The target is a bacterial CoA-binding domain-containing protein.

Target sequence: MDIAKLLTTYKHIAIVGISEKPDRASHAVARYLIHAGYTIYPVNPTLSSVLGLECWPSLSDIPAEKRERIEIVNIFRKPQDVPPVVDEAIAIGAKTIWMQLGITNEAAAEKARKAGLDVVQNRCISVEHMHLVS

Starting antibody Fv, with heavy and light chains each numbered sequentially: VH: EVQLVESGGGLVQPGGSLRLSCAASGYNIRISYLNWVRQAPGKGLEWVGWILGHIDYTTYAADFKRRFTFSLDTSKSTAYLQMNSLRAEDTAVYYCAKIRESSKSYTTGLDVWGQGTLVTVSS VL: DIQMTQSPSSLSASVGDRVTITCSASQDIGLGVNWYQQKPGKAPKVLIYFADILESGVPSRFSGSGSGTDFTLTISSLQPEDFATYYCQQQDMDILTFGQGTKVEIK

Structure prediction before any mutation:
Amino acid sequence: MDIAKLLTTYKHIAIVGISEKPDRASHAVARYLIHAGYTIYPVNPTLSSVLGLECWPSLSDIPAEKRERIEIVNIFRKPQDVPPVVDEAIAIGAKTIWMQLGITNEAAAEKARKAGLDVVQNRCISVEHMHLVS
Amino acid sequence: EVQLVESGGGLVQPGGSLRLSCAASGYNIRISYLNWVRQAPGKGLEWVGWILGHIDYTTYAADFKRRFTFSLDTSKSTAYLQMNSLRAEDTAVYYCAKIRESSKSYTTGLDVWGQGTLVTVSS
Amino acid sequence: DIQMTQSPSSLSASVGDRVTITCSASQDIGLGVNWYQQKPGKAPKVLIYFADILESGVPSRFSGSGSGTDFTLTISSLQPEDFATYYCQQQDMDILTFGQGTKVEIK
Repeated sequence: MDIAKLLTTYKHIAIVGISEKPDRASHAVARYLIHAGYTIYPVNPTLSSVLGLECWPSLSDIPAEKRERIEIVNIFRKPQDVPPVVDEAIAIGAKTIWMQLGITNEAAAEKARKAGLDVVQNRCISVEHMHLVS
Repeated sequence: EVQLVESGGGLVQPGGSLRLSCAASGYNIRISYLNWVRQAPGKGLEWVGWILGHIDYTTYAADFKRRFTFSLDTSKSTAYLQMNSLRAEDTAVYYCAKIRESSKSYTTGLDVWGQGTLVTVSS
Repeated sequence: DIQMTQSPSSLSASVGDRVTITCSASQDIGLGVNWYQQKPGKAPKVLIYFADILESGVPSRFSGSGSGTDFTLTISSLQPEDFATYYCQQQDMDILTFGQGTKVEIK
């Protein structure tokens, strides 16, 4: 599925590795996606809330009625920390793995593809969405 | 055709300030990562940082974080690098450069560069 | 920050030679390496992105390989226009770092 189709089809996005600091990419991207009308599920084990939203320690800790809706798992983690997030994303039934700009892990990407997920690597979701509306 | 043109370089005394401009054409500067890279005479390339205007996101290499500030004027399609507290070691050619973007491939690599503008910091 | 160590810092070669330049990252960066060519007085030009993908218009004698921490740029048969300085560049999340450069000179 191409990127434009992913962003127009799906509306529920988990943001794994979100920061409370406004000058961090994960915070700025989350703010953009909220403004764009997406439903955001923040994930960071060190936070209870961010951007006025409840924040969960992991994808698995999100209540079942919320996590079953998650379609895109947007990852702000170092490449070596991606595999456990991909394992959780597969387990909760997500549709897409989206590794942000500067983040790749081909072994984790292969695992996700074999499980039937779409995979995007090394791209900023807010930039790709902005290209659609421009 | 995408083009970047730097200007604003010149001679400045240590401790001084200078603002560089990067005029962009052929694409929307607000939604692309615009990078600054410098090269001291006879030395290698050094990344200064980037700005992504539509989400007010800036990132600086550690050495520049406190003295350099990026901004955009989207109505003029121009990026700015404000340099303060300049030192002799800031003498370099300063380039602006655009990250490669494609809807069908990876976003990486600086695929369009300006010609550069020389900053000389000397008494 | 991730350090990129480029080797050699310079080399001398003849037209037709095979040239190999290496970069080592201080941490695993996956495929996150780009390669640039710079001629004197000119801005750099990207040759290869994402470790092994050739930029449009770049001659097929250029190739890249590697993953993780070790990366190689190869010029299979050096041409007169290839005498230049070459840089690797990494991207880890939103931080970029260049290697120190490799100057390729005519022998």

Every structure and every statement about binding here comes from prediction, not measurement.

## Variant 1: heavy 57

Problem: Heavy Y57, in CDR-H2, rests against target D23, R24 and A25. What does Y to F at position 57 do?

Solution: Predicted affinity rises, and this variant becomes the current lead. The ring keeps its neighbors and adds target A28, while light D94 gains a hydrogen bond to the target A25 backbone. Without its hydroxyl, the ring probably fits the small, nonpolar alanines better.

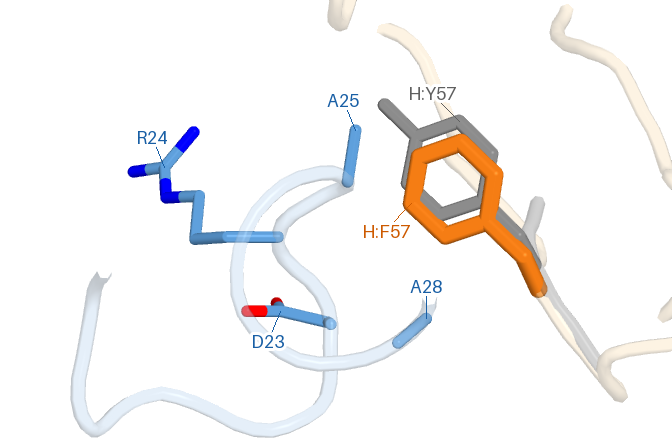
Heavy Y to F at position 57 beside target D23, R24, A25 and A28, with the old side chain gray, the new orange and target residues blue. The close-ups each come from a single predicted structure, whose polar contacts are dashed; the discussion ignores those that don't recur across predictions.

## Variant 2: heavy 33 and 57

Problem: Heavy Y33 touches target L101, and heavy F57 covers target D23, R24, A25 and A28. What follows from Y to K at position 33 with F to Y at position 57?

Solution: Predicted affinity falls sharply, and the complex cannot be modelled reliably. The starting design tolerated heavy Y57, so suspicion rests on the lysine, which would put a charge beside a leucine.

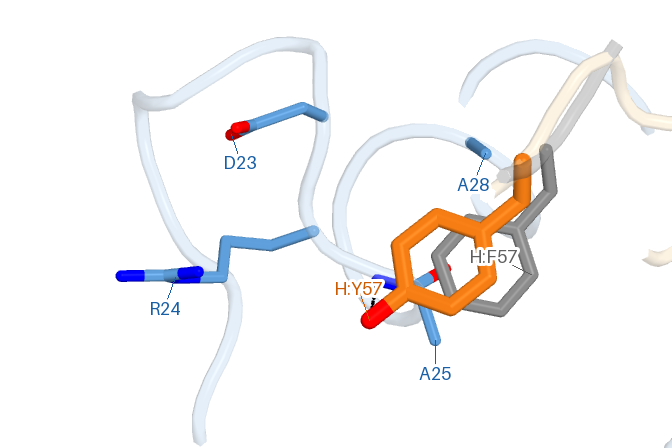
Heavy F to Y at position 57, with target D23, R24, A25 and A28.

## Variant 3: heavy 58 and 103

Problem: Heavy T58 grazes target D23, and the heavy S103 backbone hydrogen-bonds to target R123. How do T to S at position 58 and S to T at position 103 fare?

Solution: Predicted affinity holds about steady, and the lead stays. Heavy S58 has no lasting contact, while heavy T103 keeps the bond, which needs no particular side chain.

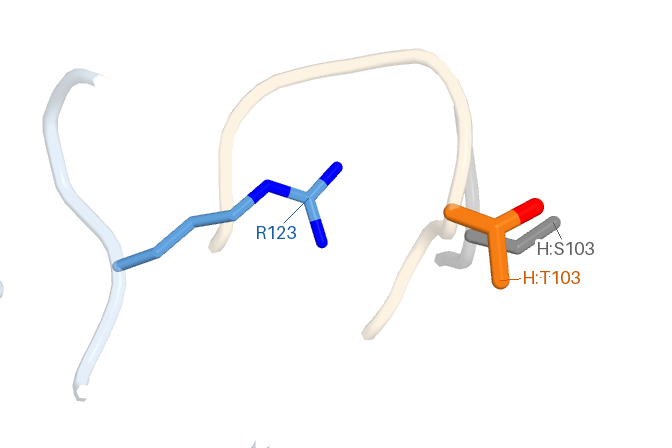
Heavy S to T at position 103, with target R123.

## Variant 4: heavy 54 and 105

Problem: Heavy H54 meets target Y32, S126, V127 and M130, hydrogen-bonding to S126. The heavy S105 backbone bonds to target R123. What about H to Y at position 54 with S to Q at position 105?

Solution: The lead stands, as predicted affinity hardly moves. Heavy Y54 retains only target Y32 and M130, and heavy Q105 preserves the backbone bond. Heavy L52 and I55 now reach target M130, perhaps offsetting the losses.

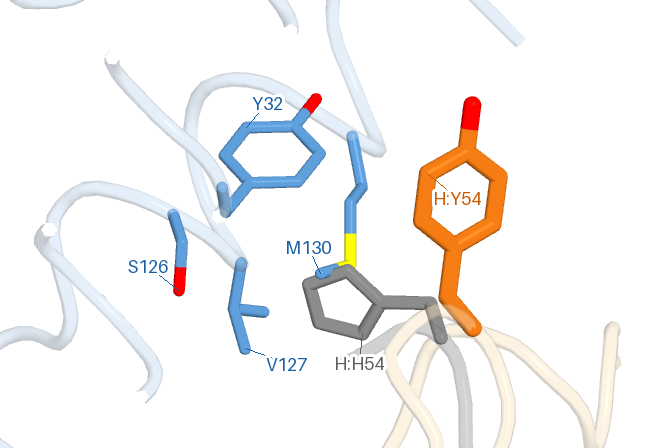
Heavy H to Y at position 54, with target Y32, S126, V127 and M130.

## Variant 5: heavy 54 and 57

Problem: Heavy H54 lies against target Y32, S126, V127 and M130, and heavy F57 against target D23, R24, A25 and A28. What results from H to N at position 54 and F to G at position 57?

Solution: Predicted affinity falls steeply, with no dependable placement of the antibody. Removing both rings probably strips too much surface from CDR-H2, though this pair cannot apportion the loss.

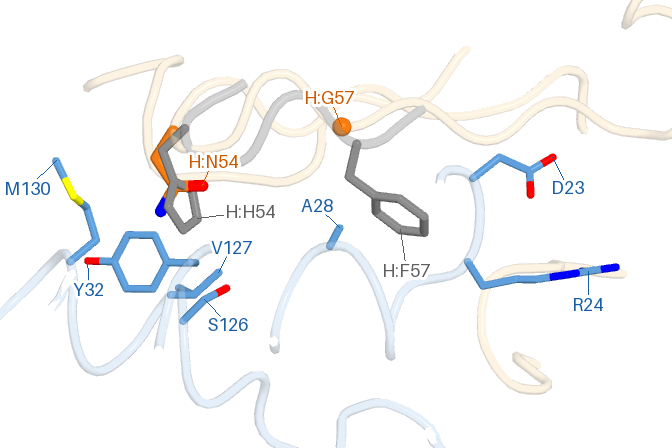
Heavy H to N at position 54 and F to G at position 57, overlaid on the earlier pose, with target D23, R24, A28, Y32, S126, V127 and M130.

## Variant 6: heavy 58

Problem: Heavy T58 only brushes target D23. What does T to K at position 58 do?

Solution: Predicted affinity is essentially unchanged, so the lead remains. The lysine also just skims target D23 and forms no salt bridge, suggesting that this side chain sits outside the interface proper.

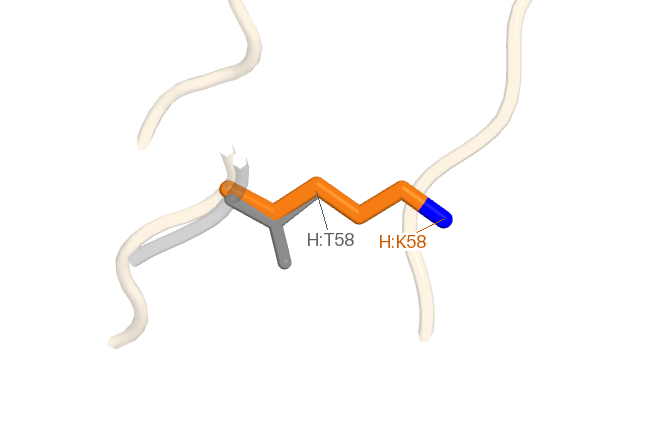
Heavy T to K at position 58, with no target residue close enough to draw.

## Variant 7: heavy 106 and light 53

Problem: Heavy Y106, in CDR-H3, contacts target Q121 and N122, while light I53 has no regular partner. What comes of heavy Y to V at position 106 with light I to T at position 53?

Solution: Predicted affinity rises, giving a new lead with both mutations. Heavy V106 still touches target Q121, and its backbone hydrogen-bonds to target N122. Light T53 makes no stable contact. A smaller residue may let CDR-H3 settle differently, but neither mutation is tested alone.

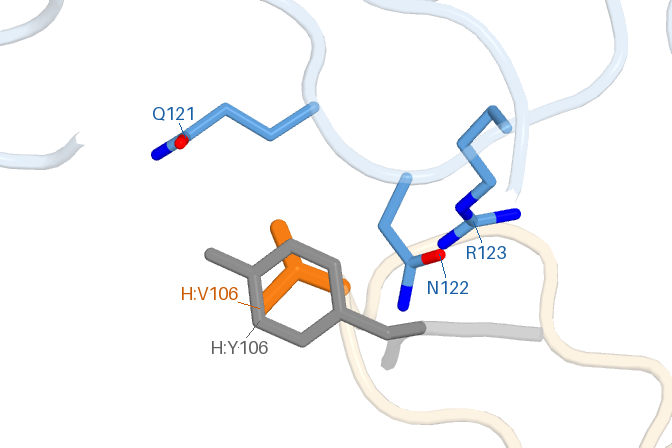
Heavy Y to V at position 106, with target Q121, N122 and R123.

## Variant 8: heavy 101 and light 32

Problem: Heavy E101 scarcely reaches target H131, and light G32 scarcely reaches target T104. How do heavy E to Y at position 101 and light G to V at position 32 fare?

Solution: A large rise in predicted affinity carries both into the current lead. Heavy Y101 lies along target V127, E128 and H131 and hydrogen-bonds to E128, which glutamate might have repelled. Light V32 meets target G102 and N122. Both plausibly fill unused space, so the credit stays with the pair.

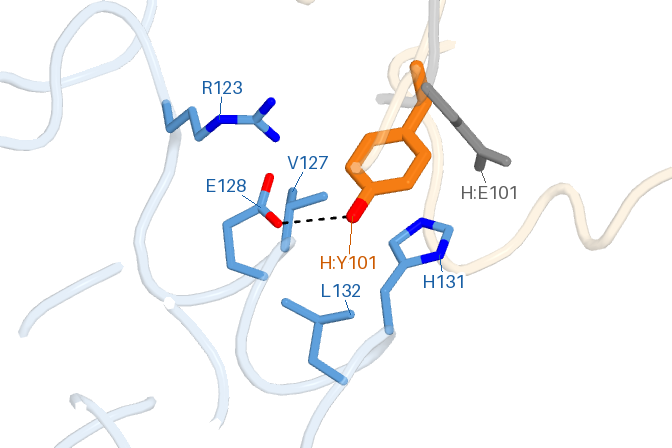
Heavy E to Y at position 101, with target R123, V127, E128, H131 and L132.

## Variant 9: heavy 32 and 102

Problem: Heavy S32 has no consistent contact, and the heavy S102 backbone bonds to target R123. What follows from S to H at position 32 and S to D at position 102?

Solution: Predicted affinity falls, and the lead is kept. Heavy H32 reaches target H131, while heavy D102 keeps the backbone bond without adding a salt bridge. Hydrogen bonds from heavy I55 to target R31 and heavy T59 to target D23 disappear, possibly outweighing the gain.

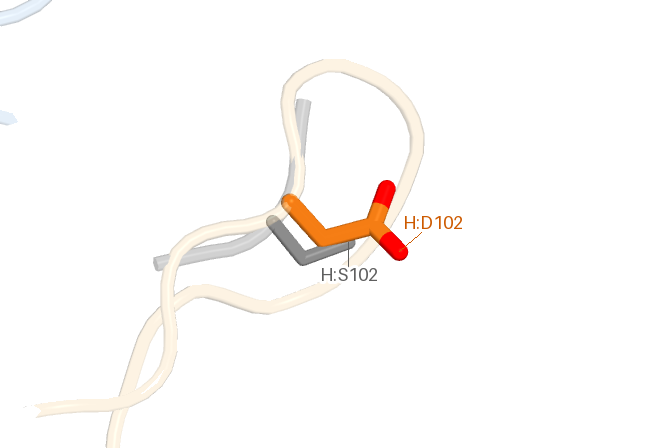
Heavy S to D at position 102, with no target residue near enough to show.

## Variant 10: heavy 57

Problem: Heavy F57 spans target D23, R24, A25 and A28. What happens with F to H at position 57?

Solution: Predicted affinity falls a long way. Histidine retains only target A25, and the hydrogen bonds from heavy I55 and T59 go. A new salt bridge between light D92 and target K78 does not compensate. The smaller, more polar ring probably covers this patch poorly.

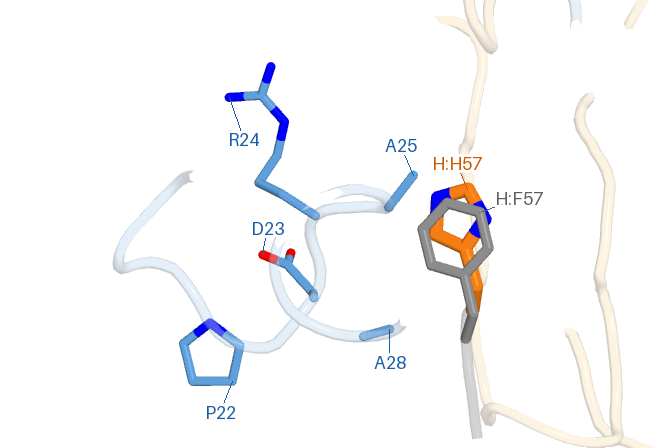
Heavy F to H at position 57, with target P22, D23, R24, A25 and A28.

## Variant 11: heavy 52 and 55

Problem: Heavy L52 touches target V127. Heavy I55 touches target A28 and Y32, and its backbone bonds to target R31. What about L to F at position 52 with I to P at position 55?

Solution: The pair brings a large fall in predicted affinity. Heavy F52 adds target M130, but heavy P55 loses hold of the target and heavy H54 leaves target S126. Proline's rigidity, the bulkier ring or both may distort CDR-H2.

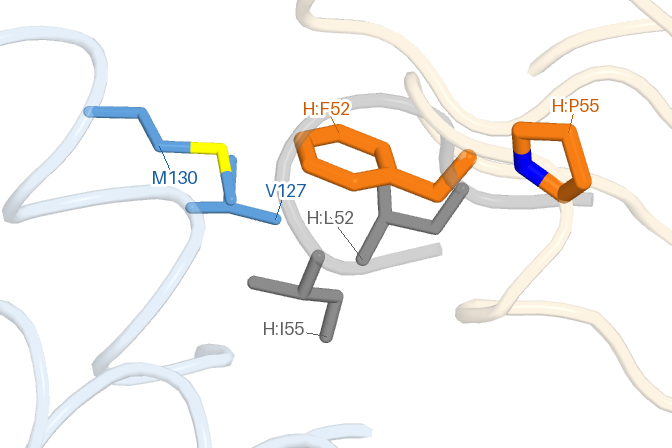
Heavy L to F at position 52 and I to P at position 55, the old binder overlaid on the new pose, with target V127 and M130.

## Variant 12: heavy 57

Problem: The heavy F57 ring sits over target D23, R24, A25 and A28. What does F to G at position 57 do alone?

Solution: Predicted affinity falls heavily. Glycine only grazes target D23 and A28, and a new backbone bond from heavy T58 to target D23 apparently cannot replace the ring. This mutation could account for much of the loss in variant 5.

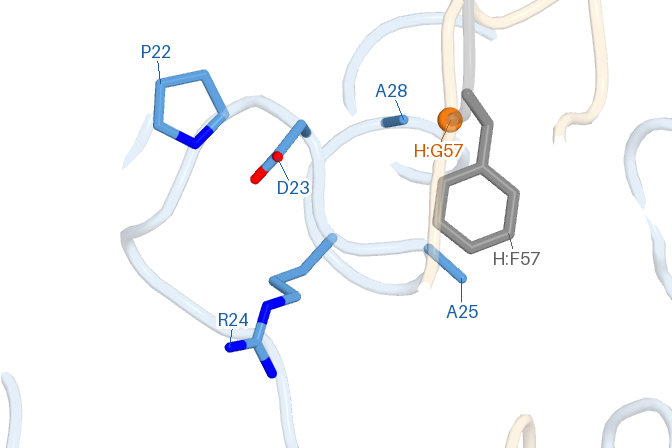
Heavy F to G at position 57, with target P22, D23, R24, A25 and A28.

## Variant 13: heavy 31 and 108

Problem: Heavy I31 contacts target M130 and H131, and heavy T108 brushes target N122. How do I to V at position 31 and T to R at position 108 fare?

Solution: Predicted affinity ends far below the lead's. Heavy V31 keeps its partners, heavy R108 finds none, and heavy Y101 stops packing against target V127 and E128. The long, charged arginine may unsettle CDR-H3, although it is not tested separately.

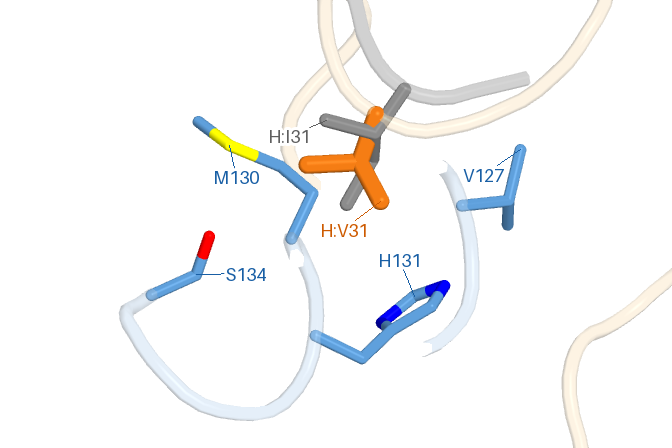
Heavy I to V at position 31, with target V127, M130, H131 and S134.

## Variant 14: light 32 and 94

Problem: Light V32 meets target G102 and N122. Light D94 touches target R24 and hydrogen-bonds to the target A25 backbone. What results from V to T at position 32 and D to P at position 94?

Solution: There is a steep fall in predicted affinity. Light T32 only skims target N122, and light P94 has no lasting contact. Threonine adds polarity where valine packed, and proline cannot supply aspartate's hydrogen bond, so either could contribute.

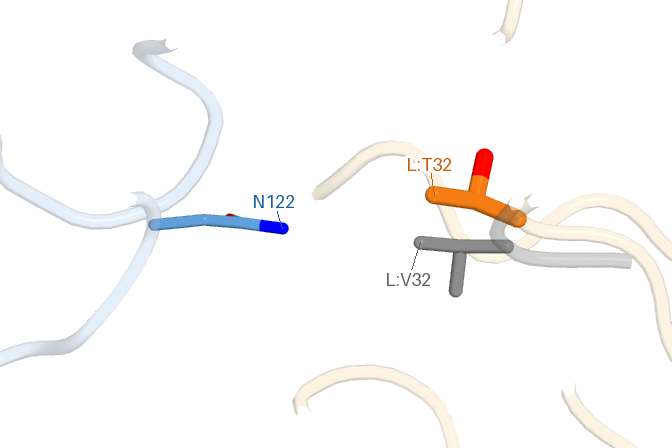
Light V to T at position 32, the old binder overlaid on the new pose, with target N122.

## Variant 15: light 91 and 93

Problem: In CDR-L3, light Q91 touches target L101, and light M93 touches target F76 and Q100. What about Q to N at position 91 with M to L at position 93?

Solution: Predicted affinity falls substantially. Light N91 merely brushes target G102, and light L93 keeps target F76 but trades Q100 for I103. Heavy S105 and T107 also lose their backbone bonds to the target. These shorter side chains may lack the necessary reach.

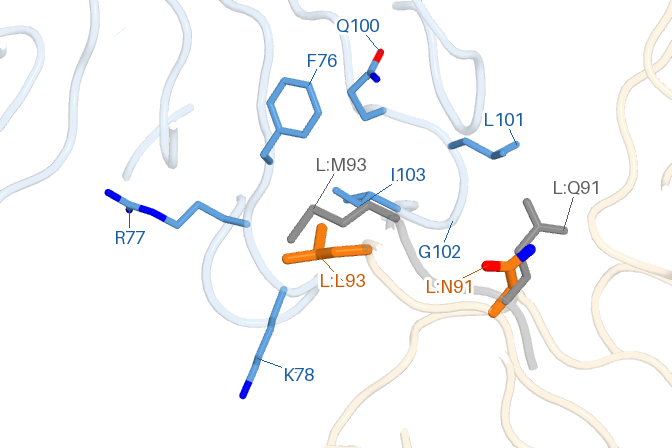
Light Q to N at position 91 and M to L at position 93, with target F76, R77, K78 and Q100 through I103.

## Variant 16: heavy 54 and 107

Problem: Heavy H54 contacts target Y32, S126, V127 and M130, with hydrogen bonding to S126. The heavy T107 backbone bonds to target N122. What follows from H to F at position 54 and T to P at position 107?

Solution: Predicted affinity rises, and both mutations join the lead. Heavy F54 keeps the same neighbors without hydrogen bonding, and heavy P107 exchanges its bond for contact with target L101. Heavy Y101 also reaches target L101 and bonds to the target C124 backbone. Nonpolar packing seems to outweigh the lost bonds, though each mutation's share is unknown.

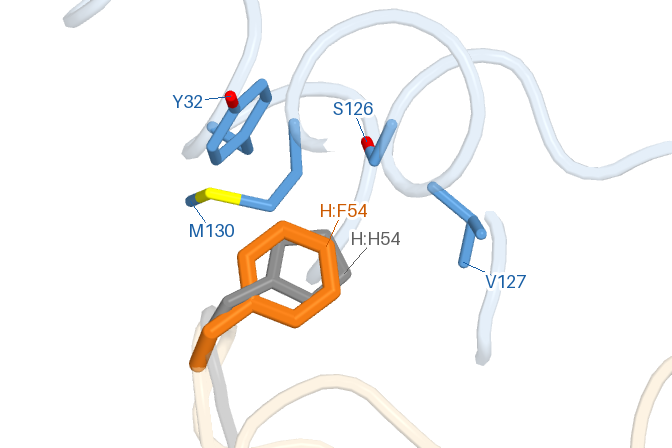
Heavy H to F at position 54, with target Y32, S126, V127 and M130.

## What the predictions favor

Variant 16 is the best overall, with a confidently modelled interface and predicted affinity far above the start. It carries heavy F54, F57, Y101, V106 and P107, and light V32 and T53.

Final sequence: VH: EVQLVESGGGLVQPGGSLRLSCAASGYNIRISYLNWVRQAPGKGLEWVGWILGFIDFTTYAADFKRRFTFSLDTSKSTAYLQMNSLRAEDTAVYYCAKIRYSSKSVPTGLDVWGQGTLVTVSS VL: DIQMTQSPSSLSASVGDRVTITCSASQDIGLVVNWYQQKPGKAPKVLIYFADTLESGVPSRFSGSGSGTDFTLTISSLQPEDFATYYCQQQDMDILTFGQGTKVEIK

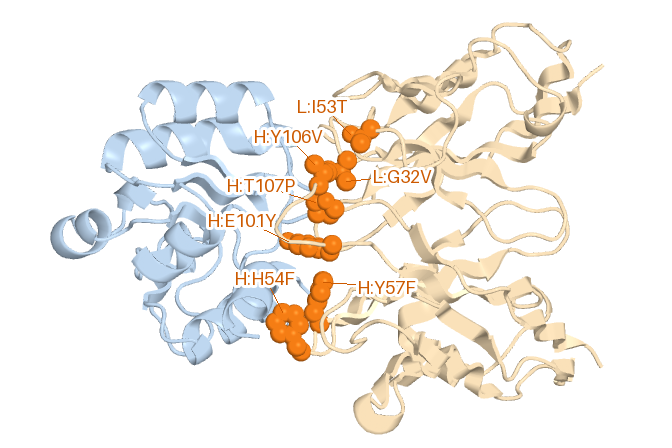
The final complex, target pale blue and binder pale orange, with side chains that differ from the start as orange spheres.

The predictions favor a hydrophobic CDR-H2. The clearest evidence is at heavy 57, over target D23, R24, A25 and A28, where phenylalanine beats tyrosine and far outperforms histidine or glycine. Heavy F54, flanked by L52 and I55, covers the helical surface around target Y32, V127 and M130.

Paired mutations support an aromatic hydrogen-bonding residue at heavy 101, facing target V127 and E128, and a small nonpolar one at light 32, facing target G102 and N122. Target L101 is covered by heavy Y33, Y101 and P107. Long side chains appear preferable at light 91 and 93, as does aspartate at light 94. Target R123 is held through the CDR-H3 backbone, and heavy 58, 103 and 105 tolerate the substitutions tried.

Avoid shrinking the ring at heavy 57. On the less certain evidence of paired mutations, also avoid positive charges at heavy 33 and 108, and proline at heavy 55 or light 94.